Mutating a nanobody against a Halobacteriales death domain-containing protein

The target is a death domain-containing protein from Halobacteriales: METLDLPTSETVTPEDVFHYEEYPYRFRPSDDPDVAFVLSPLYWNGGGMDVPVPSREAFVSEWSDRSRGVLSDSEWEAWVADAREDDRYDDAEIDAIAVELGLDDPGPVERVKRKLGL

The starting binder is a nanobody, numbered sequentially along its chain: QVQLVESGGGLVQAGGSLRLSCAASGSDLFVLFMGWYRQAPGKERELVAAIYLFGYPIYADSVKGRFTISRDNAKNTVYLQMNSLKPEDTAVYYCNFNGFPPGPRRGGADDYWGKGTPVTVSS

Modelled complex:
């Protein structure tokens, strides 16, 4: 599977990030014949939070209005700003997500200086 | 606060069947992962079966073909149908829900566990 058609009528590749259930995800193809594709949350990618999806029908049936599909850079910046004020997320998680999205974020050196009070 | 309530355990003879259920309180829980673990006396807790949000199941090798996991997302309930039971299946069975946002802090601290339901398989 080289592309995934979202219920929003948008088409994404495995390199594209989309907004699903209030969080940034990618999809990945699967070699498992029982799995159509895998949903990977950005921060947890490869960390055991990958979600196998057996069919597009299953994916569509669990899609809700908490899912917005493809967001612009400015919409992702707003998401990051909101997430930084949300006590559900660690700062380290949001820092990593912002880097992965290619958003304006302090560099690793600046984050270390801030942590050390320099 | 999420509470998990298991039911369906008990005493059964070898070759018999049991159906375990586990339901979560609350209607706003977004659960990516529902599973059953078991722990026999003197052994470590082990995964028996799990099911992801979209219905993809995973089974331990020792139960494949005998056990079937399913979930009802509208009821936040997971089921384990256990057929062809063996004395080796004797254990306390625990359900586990692993939620994903929204909720306070994620990761291992966001796991929810039931209190366990004992299953005894006699020969």
């Amino acid at each position: 599977m080289e592309t995934l058609d979202l219920p929003t009528s948008e088409t994404v590749t495995p390199e594209d990030v989309f907004h699903y259930e209030e969080y940034p995800y990618r999809f990945r193809p699967s070699d498992d014949p029982d799995v159509a594709f895998v949903l990977s949350p950005l921060y947890w990618n490869g960390g055991g939070m990958d979600v196998p999806v057996p069919s597009r029908e299953a994916f569509v049936s669990e899609w809700s209005d908490r899912s917005r599909g493809v967001l612009s850079d400015s919409e992702w910046e707003a998401w990051v700003a909101d997430a930084r004020e949300d006590d559900r997320y660690d700062d380290a998680e949001i820092d990593a997500i912002a880097v992965e999205l290619g958003l304006d974020d302090p560099g690793p050196v600046e984050r270390v200086k801030r942590k050390l009070g320099l | 606060q999420v509470q998990l309530v298991e039911s369906g355990g008990g005493l059964v003879q070898a070759g018999g069947s049991l159906r375990l259920s586990c339901a979560a309180s609350g209607s706003d829980l977004f659960v990516l992962f529902m599973g059953w673990y078991r722990q026999a006396p003197g052994k470590e807790r082990e995964l028996v079966a799990a099911i992801y949000l979209f219905g993809y199941p995973i089974y331990a090798d020792s139960v494949k073909g005998r056990f079937t996991i399913s979930r009802d997302n509208a009821k936040n309930t997971v089921y384990l149908q256990m057929n062809s039971l063996k004395p080796e299946d004797t254990a306390v069975y625990y359900c586990n829900f692993n939620g994903f946002p929204p909720g306070p802090r994620r990761g291992g601290a966001d796991d929810y566990w039931g209190k366990g339901t004992p299953v005894t398989v006699s020969s």

All structures and binding outcomes here are computed rather than measured.

Problem: Is the nanobody predicted to bind worse after R106V than it does at the start?

Solution: No, it is predicted to bind about the same. In the binder's CDR3 loop, R106 only grazes target R88, and valine makes no lasting contact. Binder L32 gains packing against target M49, but the starting design remains the running best.

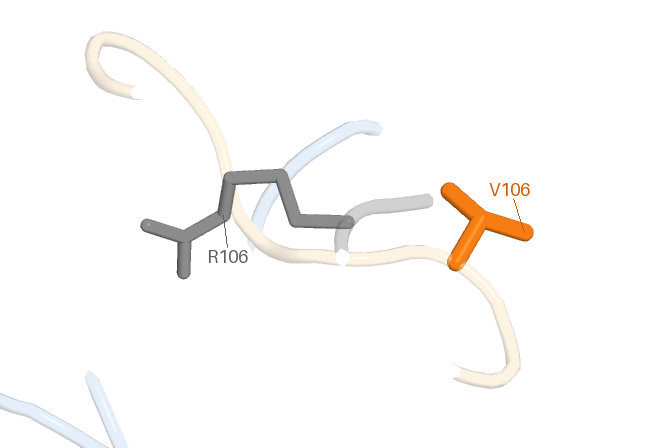
R106V, with the old binder overlaid on the new pose, the old side chain gray and the new orange; target residues, blue in close-ups, are too distant to appear. Here and below, any dashes link polar atoms that lie close in one sampled model; the text follows the consensus of the predictions, so the two can differ.

Problem: Which better describes the L32V variant, a stronger or a weaker predicted binder than the running best?

Solution: A stronger predicted binder, so L32V is carried forward. Leucine at this CDR1 position rests against target V51, while valine meets both M49 and V51. The shorter, branched side chain may fit this hydrophobic patch more neatly.

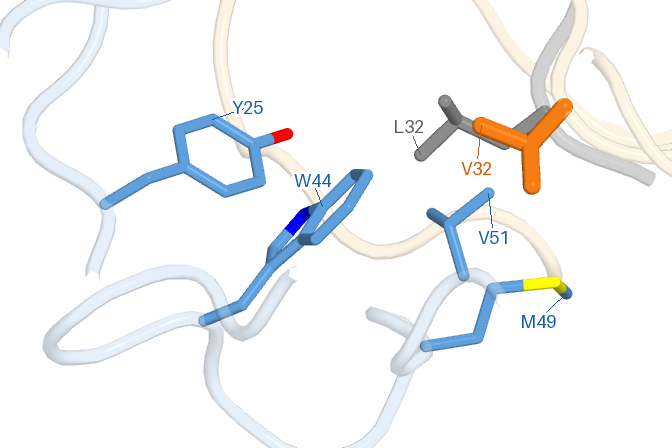
L32V beside target Y25, W44, M49 and V51.

Problem: Should I prioritize Y56E when choosing which binders to make?

Solution: No, predicted binding falls sharply. In CDR2, Y56 hydrogen-bonds to target D32 and lies against D34, V35 and P52, whereas the variant cannot be placed reliably. Glutamate probably suffers both from losing the ring and from bringing negative charge near two aspartates.

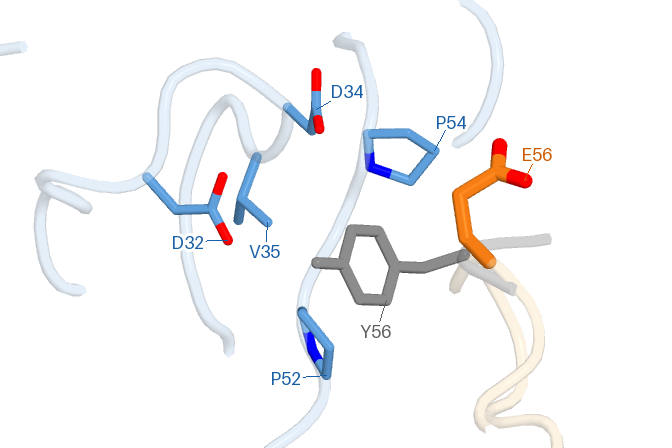
Y56E with target D32, D34, V35, P52 and P54.

Problem: What is the binding outcome of R105P, G107P and A109V together?

Solution: Predicted binding improves, and all three CDR3 mutations are kept. P105 packs against target M49, where arginine only brushed R88. Position 107 loses a faint touch on target G47, and 109 has no stable contact either way. Nearby, binder G103 gains a backbone-to-backbone hydrogen bond with target E21, while binder P104 and R106 settle against target P41 and R88, respectively. The prolines may stiffen the loop usefully, though no single mutation can be credited.

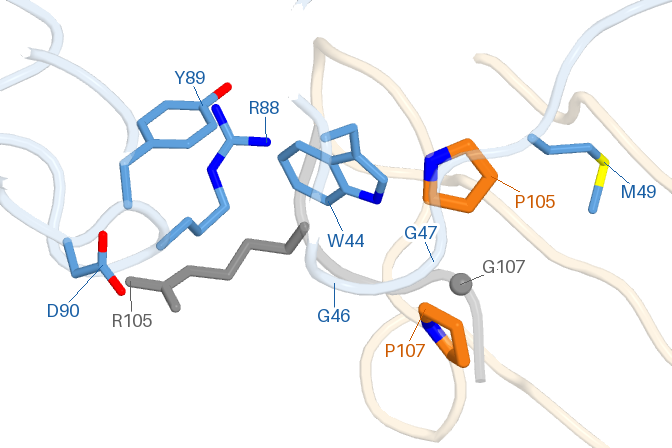
G107P and R105P near target W44, G47, M49 and R88.

Problem: Does F54Q weaken or strengthen the association with the target?

Solution: It greatly weakens the predicted association. F54 in CDR2 nestles among target Y20, L39, V51, V53, A58, F59 and E62, and with glutamine no dependable binding arrangement emerges. A polar amide is probably a poor substitute in this largely hydrophobic pocket.

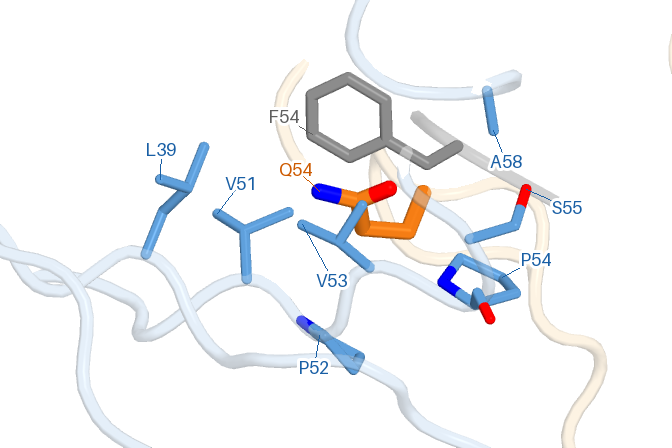
F54Q overlaid on the earlier pose, with target L39, V51, V53 and A58.

Problem: Is the nanobody a worse binder after F33L than the running best is?

Solution: No, it is predicted to bind better, and F33L is kept. F33 in CDR1 presses against target M49, which leucine only skims, so the contacts do not explain the gain.

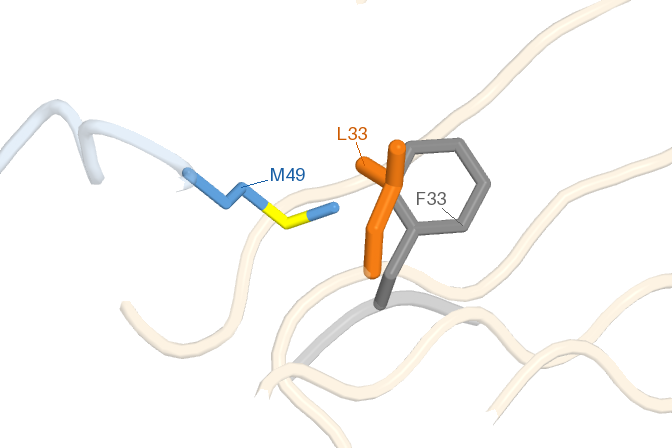
F33L beside target M49.

Problem: Is the L33Y variant a stronger or a weaker binder than the running best?

Solution: A weaker one, by prediction. The light touch on target M49 disappears, although binder P107 gains packing with target W44. Leucine outperforms both phenylalanine and tyrosine, suggesting that an aromatic ring is too bulky here.

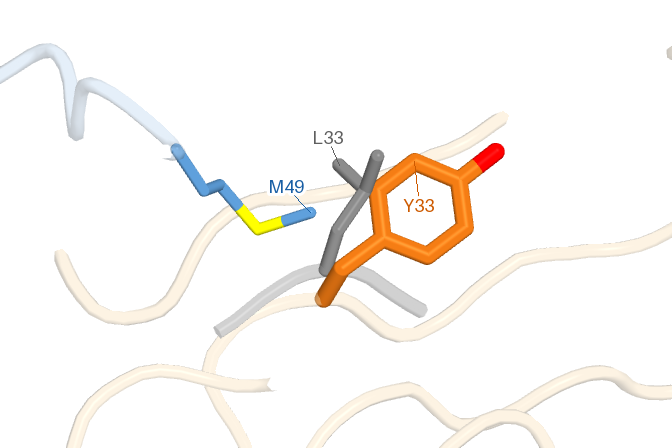
L33Y beside target M49.

Problem: Does P101K deserve priority among binders to make?

Solution: Not particularly; expected binding is essentially unchanged, and proline stays. P101 in CDR3 has no persistent target contact, and lysine only just reaches target R88, so neither appears to contribute much.

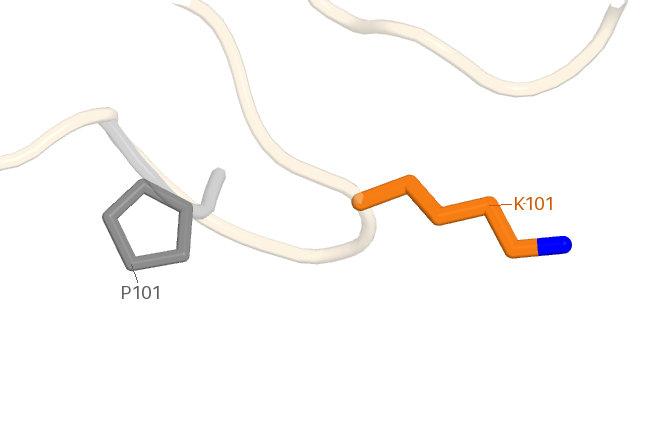
P101K, with the old binder overlaid on the new pose and no target residue near enough to draw.

Problem: How would you characterise the outcome of P101W, P102I and P105D?

Solution: Predicted binding is impaired. In CDR3, W101 and D105 brush target R88 where the prolines now make no stable contact, and I102 trades a faint touch on target E21 for equally faint ones on E22 and R66. Binder Y56 loses its packing with target P54. Removing three prolines may loosen the loop for little return.

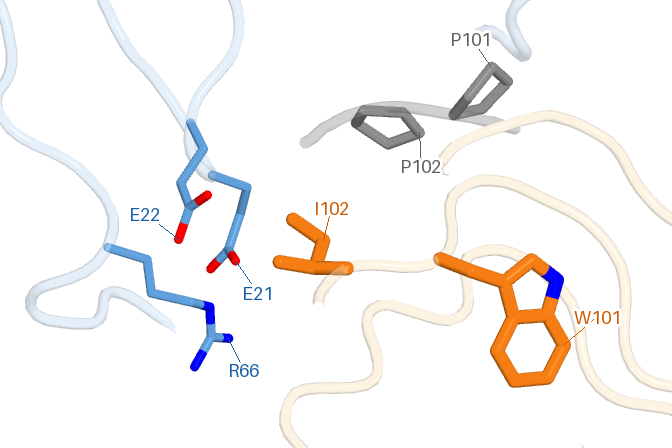
P102I and P101W near target E21, E22 and R66, with the old binder overlaid on the new pose.

Problem: Do V32T, F54M and Y56G together weaken or strengthen the association?

Solution: They weaken it severely in the prediction, leaving no trustworthy pose. Threonine adds polarity where valine met target M49 and V51, methionine replaces the ring in the target's pocket, and glycine removes the side chain that bonded to target D32. Any of these could contribute.

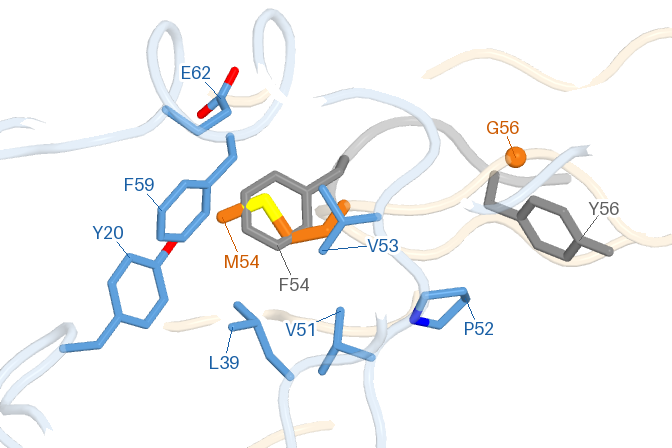
F54M and Y56G overlaid on the earlier pose, with target Y20, L39, V51, P52 and F59.

Problem: Is the binder worse than the running best after F30N, V32L and G103R?

Solution: Yes, it is predicted to bind far worse. In CDR1, N30 replaces packing against target E21 with hydrogen bonds to E21 and R66, and L32 loses target M49. In CDR3, R103 gives up the backbone bond to target E21 but bonds to the backbone of target R88 and forms a salt bridge with E93. The pose shifts, and the new polar contacts apparently cannot make up for the disturbed fit.

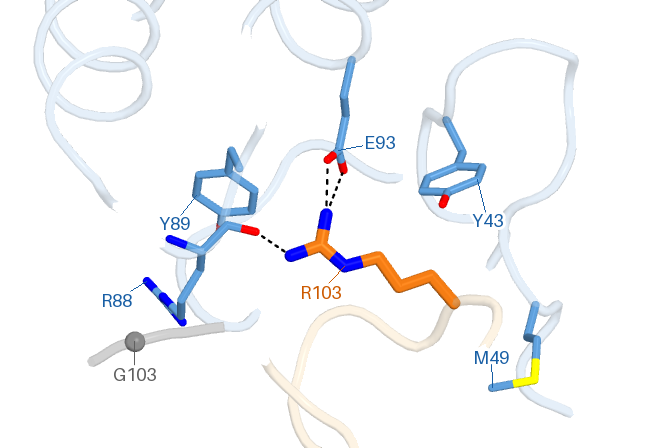
G103R near target Y43, R88, Y89 and E93, with the old binder overlaid on the new pose.

Problem: Which describes the variant with Y52F, G55I and N98K, stronger or weaker than the running best?

Solution: Much weaker, as modelled. In CDR2, F52 keeps the packing with target P52, while I55 loses glycine's slight touch on target P54. K98 in CDR3 meets target M49 more fully than asparagine did. However, binder F54, Y56 and N73 lose packing with target Y20, P54 and E62, respectively. Replacing a glycine between two important rings may distort CDR2, but this variant does not isolate that effect.

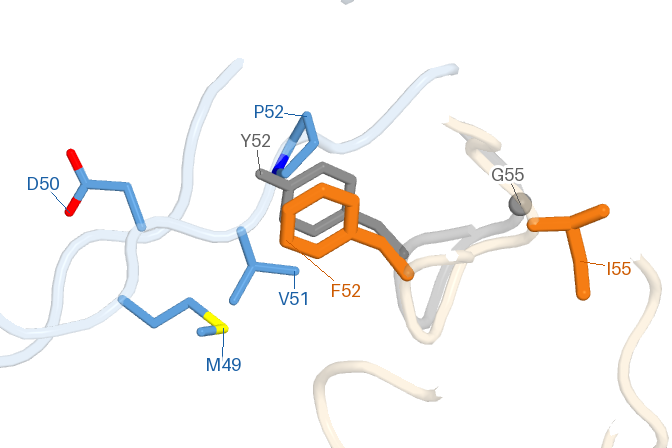
Y52F and G55I with target M49, D50, V51 and P52.

Problem: Should I put F54K high on the list to make?

Solution: No, computed binding drops steeply. Phenylalanine fills the pocket around target L39, V53 and F59, but the lysine variant finds no convincing placement. As with glutamine, the likely cost is exchanging a hydrophobic ring for a group that prefers water.

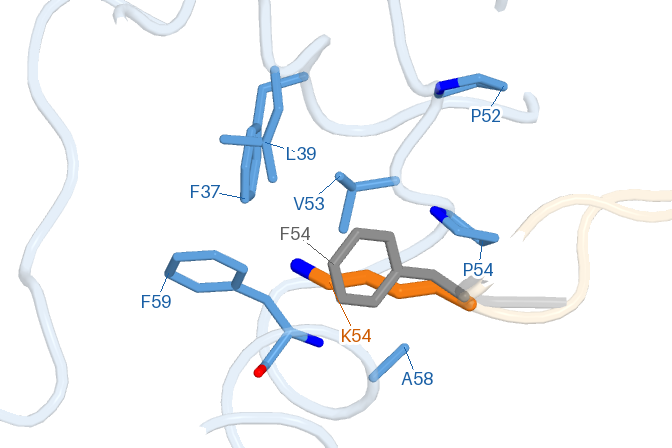
F54K overlaid on the earlier pose, with target F37, L39, V53, A58 and F59.

Problem: What happens to binding with V32I, Y52R and Y56F?

Solution: It is predicted to worsen. I32 retains target M49 and V51, and R52 retains target P52. F56 keeps tyrosine's packing and adds target V53, but lacks the hydroxyl that bonded to D32. The binder also moves, drawing its F54 away from target Y20 and L39. Either loss could matter.

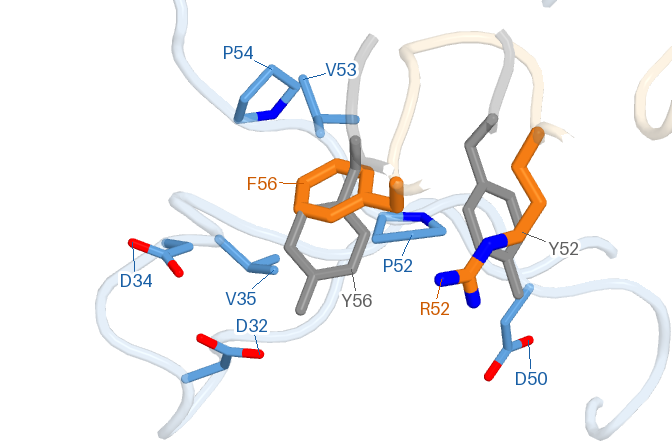
Y56F and Y52R with target D32, D34, V35, D50 and P52.

Problem: Does combining L53F, P101F and R106H weaken or strengthen the association?

Solution: It strengthens the modelled association, and this variant becomes the running best. F53 in CDR2 leans on target E62, where leucine grazed Y20 and V51. F101 packs against target Y20 and V51, unlike proline, and H106 turns a glancing contact with target R88 into packing with both W44 and R88. Binder P102 gains target W44 and a backbone hydrogen bond to Y89, and binder G103 gains one to target R88. This broader CDR3 contact seems to outweigh binder F30 and Y56 losing target E21 and P54.

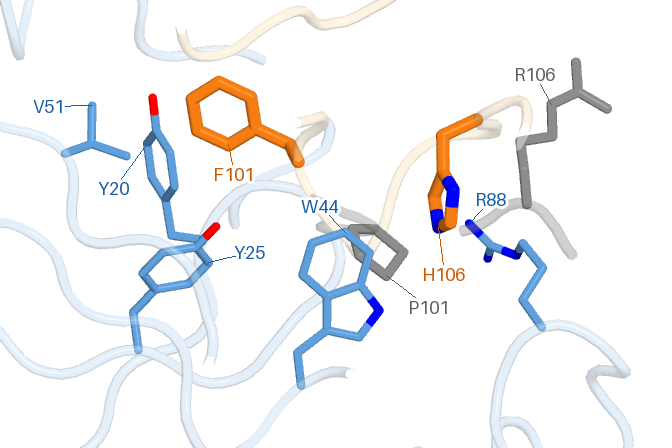
R106H and P101F with target Y20, Y25, W44, V51 and R88.

Problem: Do V32T, F54L and P104E make a worse binder than the running best?

Solution: Yes, a far worse one by prediction. T32 loses target M49, and L54 no longer reaches target Y20, L39 or A58. In CDR3, P104 packed against target E21 and made a backbone hydrogen bond to R88, whereas glutamate merely brushes R88. All three positions lose contacts, so the cost may be shared.

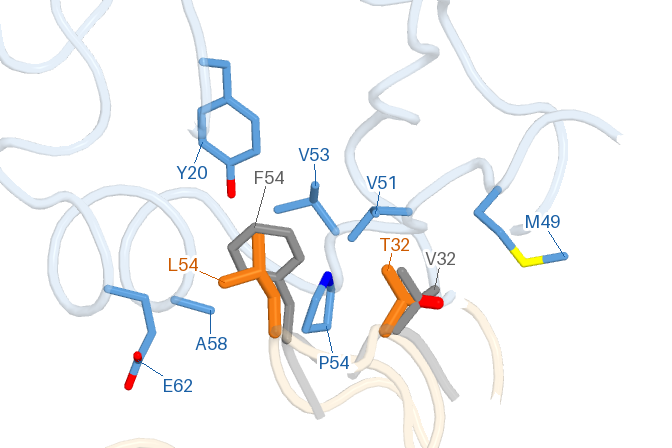
F54L and V32T with target Y20, M49, V51, V53 and E62.

Problem: Is the F101L variant stronger or weaker than the running best?

Solution: It is predicted to be much weaker. Leucine gives up target Y20 and V51 and only skims Y25. Binder P102 also loses its backbone hydrogen bonds to target R88 and Y89. The phenyl ring probably both covers a hydrophobic patch and positions the rest of this loop.

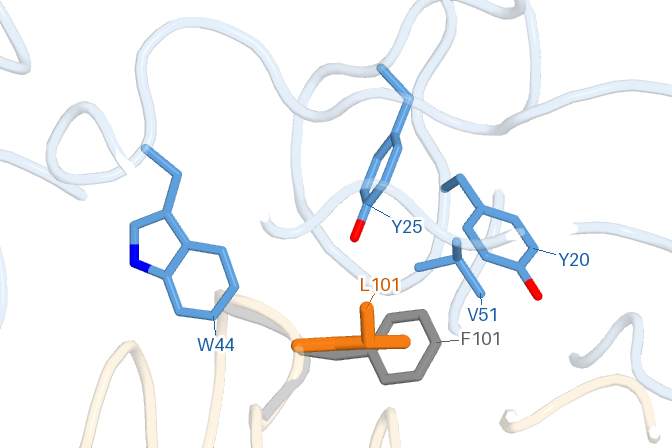
F101L with target Y20, Y25, W44 and V51.

Problem: Should I prioritize the variant with F54L, Y56R and G99A?

Solution: No, expected binding falls a long way. L54 loses target Y20, L39 and F59. R56 forms a salt bridge with target D32 but loses D34, and A99 in CDR3 drops a slight contact with target M49. The pose changes, pairing binder D28 with target R66 and separating binder F101 from target Y20. Salt bridges again seem unable to replace lost packing.

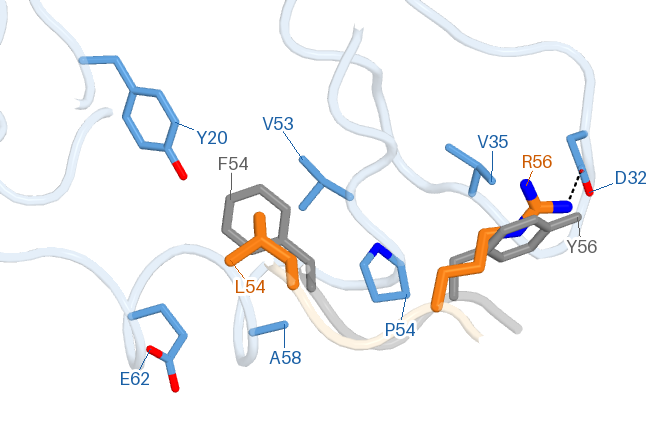
F54L and Y56R with target Y20, D32, V35, V53 and E62.

The overall best design carries L32V, F33L, L53F, P101F, R105P, R106H, G107P and A109V, and is predicted to bind far better than the start.

Its sequence is: QVQLVESGGGLVQAGGSLRLSCAASGSDLFVVLMGWYRQAPGKERELVAAIYFFGYPIYADSVKGRFTISRDNAKNTVYLQMNSLKPEDTAVYYCNFNGFFPGPPHPGVDDYWGKGTPVTVSS

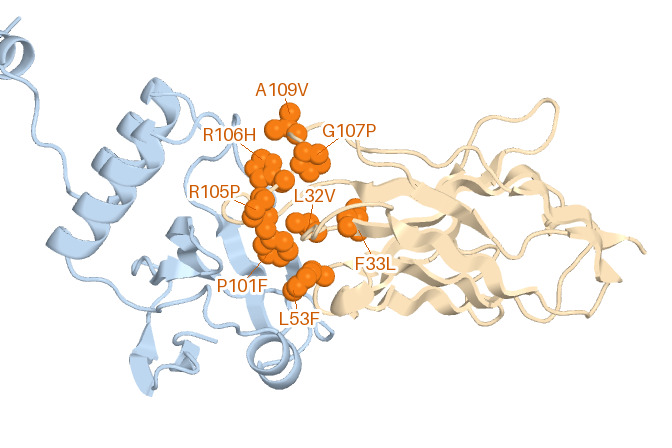
The final complex, with the target pale blue, the binder pale orange and side chains that differ from the start as orange spheres.

The predictions favor a binder anchored by aromatic rings. Binder F54 fills the pocket lined by target Y20, L39, V51, V53 and F59, binder F101 covers target Y20 and V51, and binder Y56 combines packing with a hydrogen bond to target D32. In CDR1, they favor modest hydrophobic side chains, valine at 32 and leucine at 33. They also favor a proline-rich CDR3 whose backbone bonds to target R88 and Y89, along with binder F53 and H106, although these two and the added prolines are supported only in combination.

The predictions argue against polar or charged residues at binder position 54, glutamate at 56, aromatic rings at 33 and shrinking F101 to leucine. They also discourage gaining hydrogen bonds or salt bridges at the expense of the hydrophobic fit.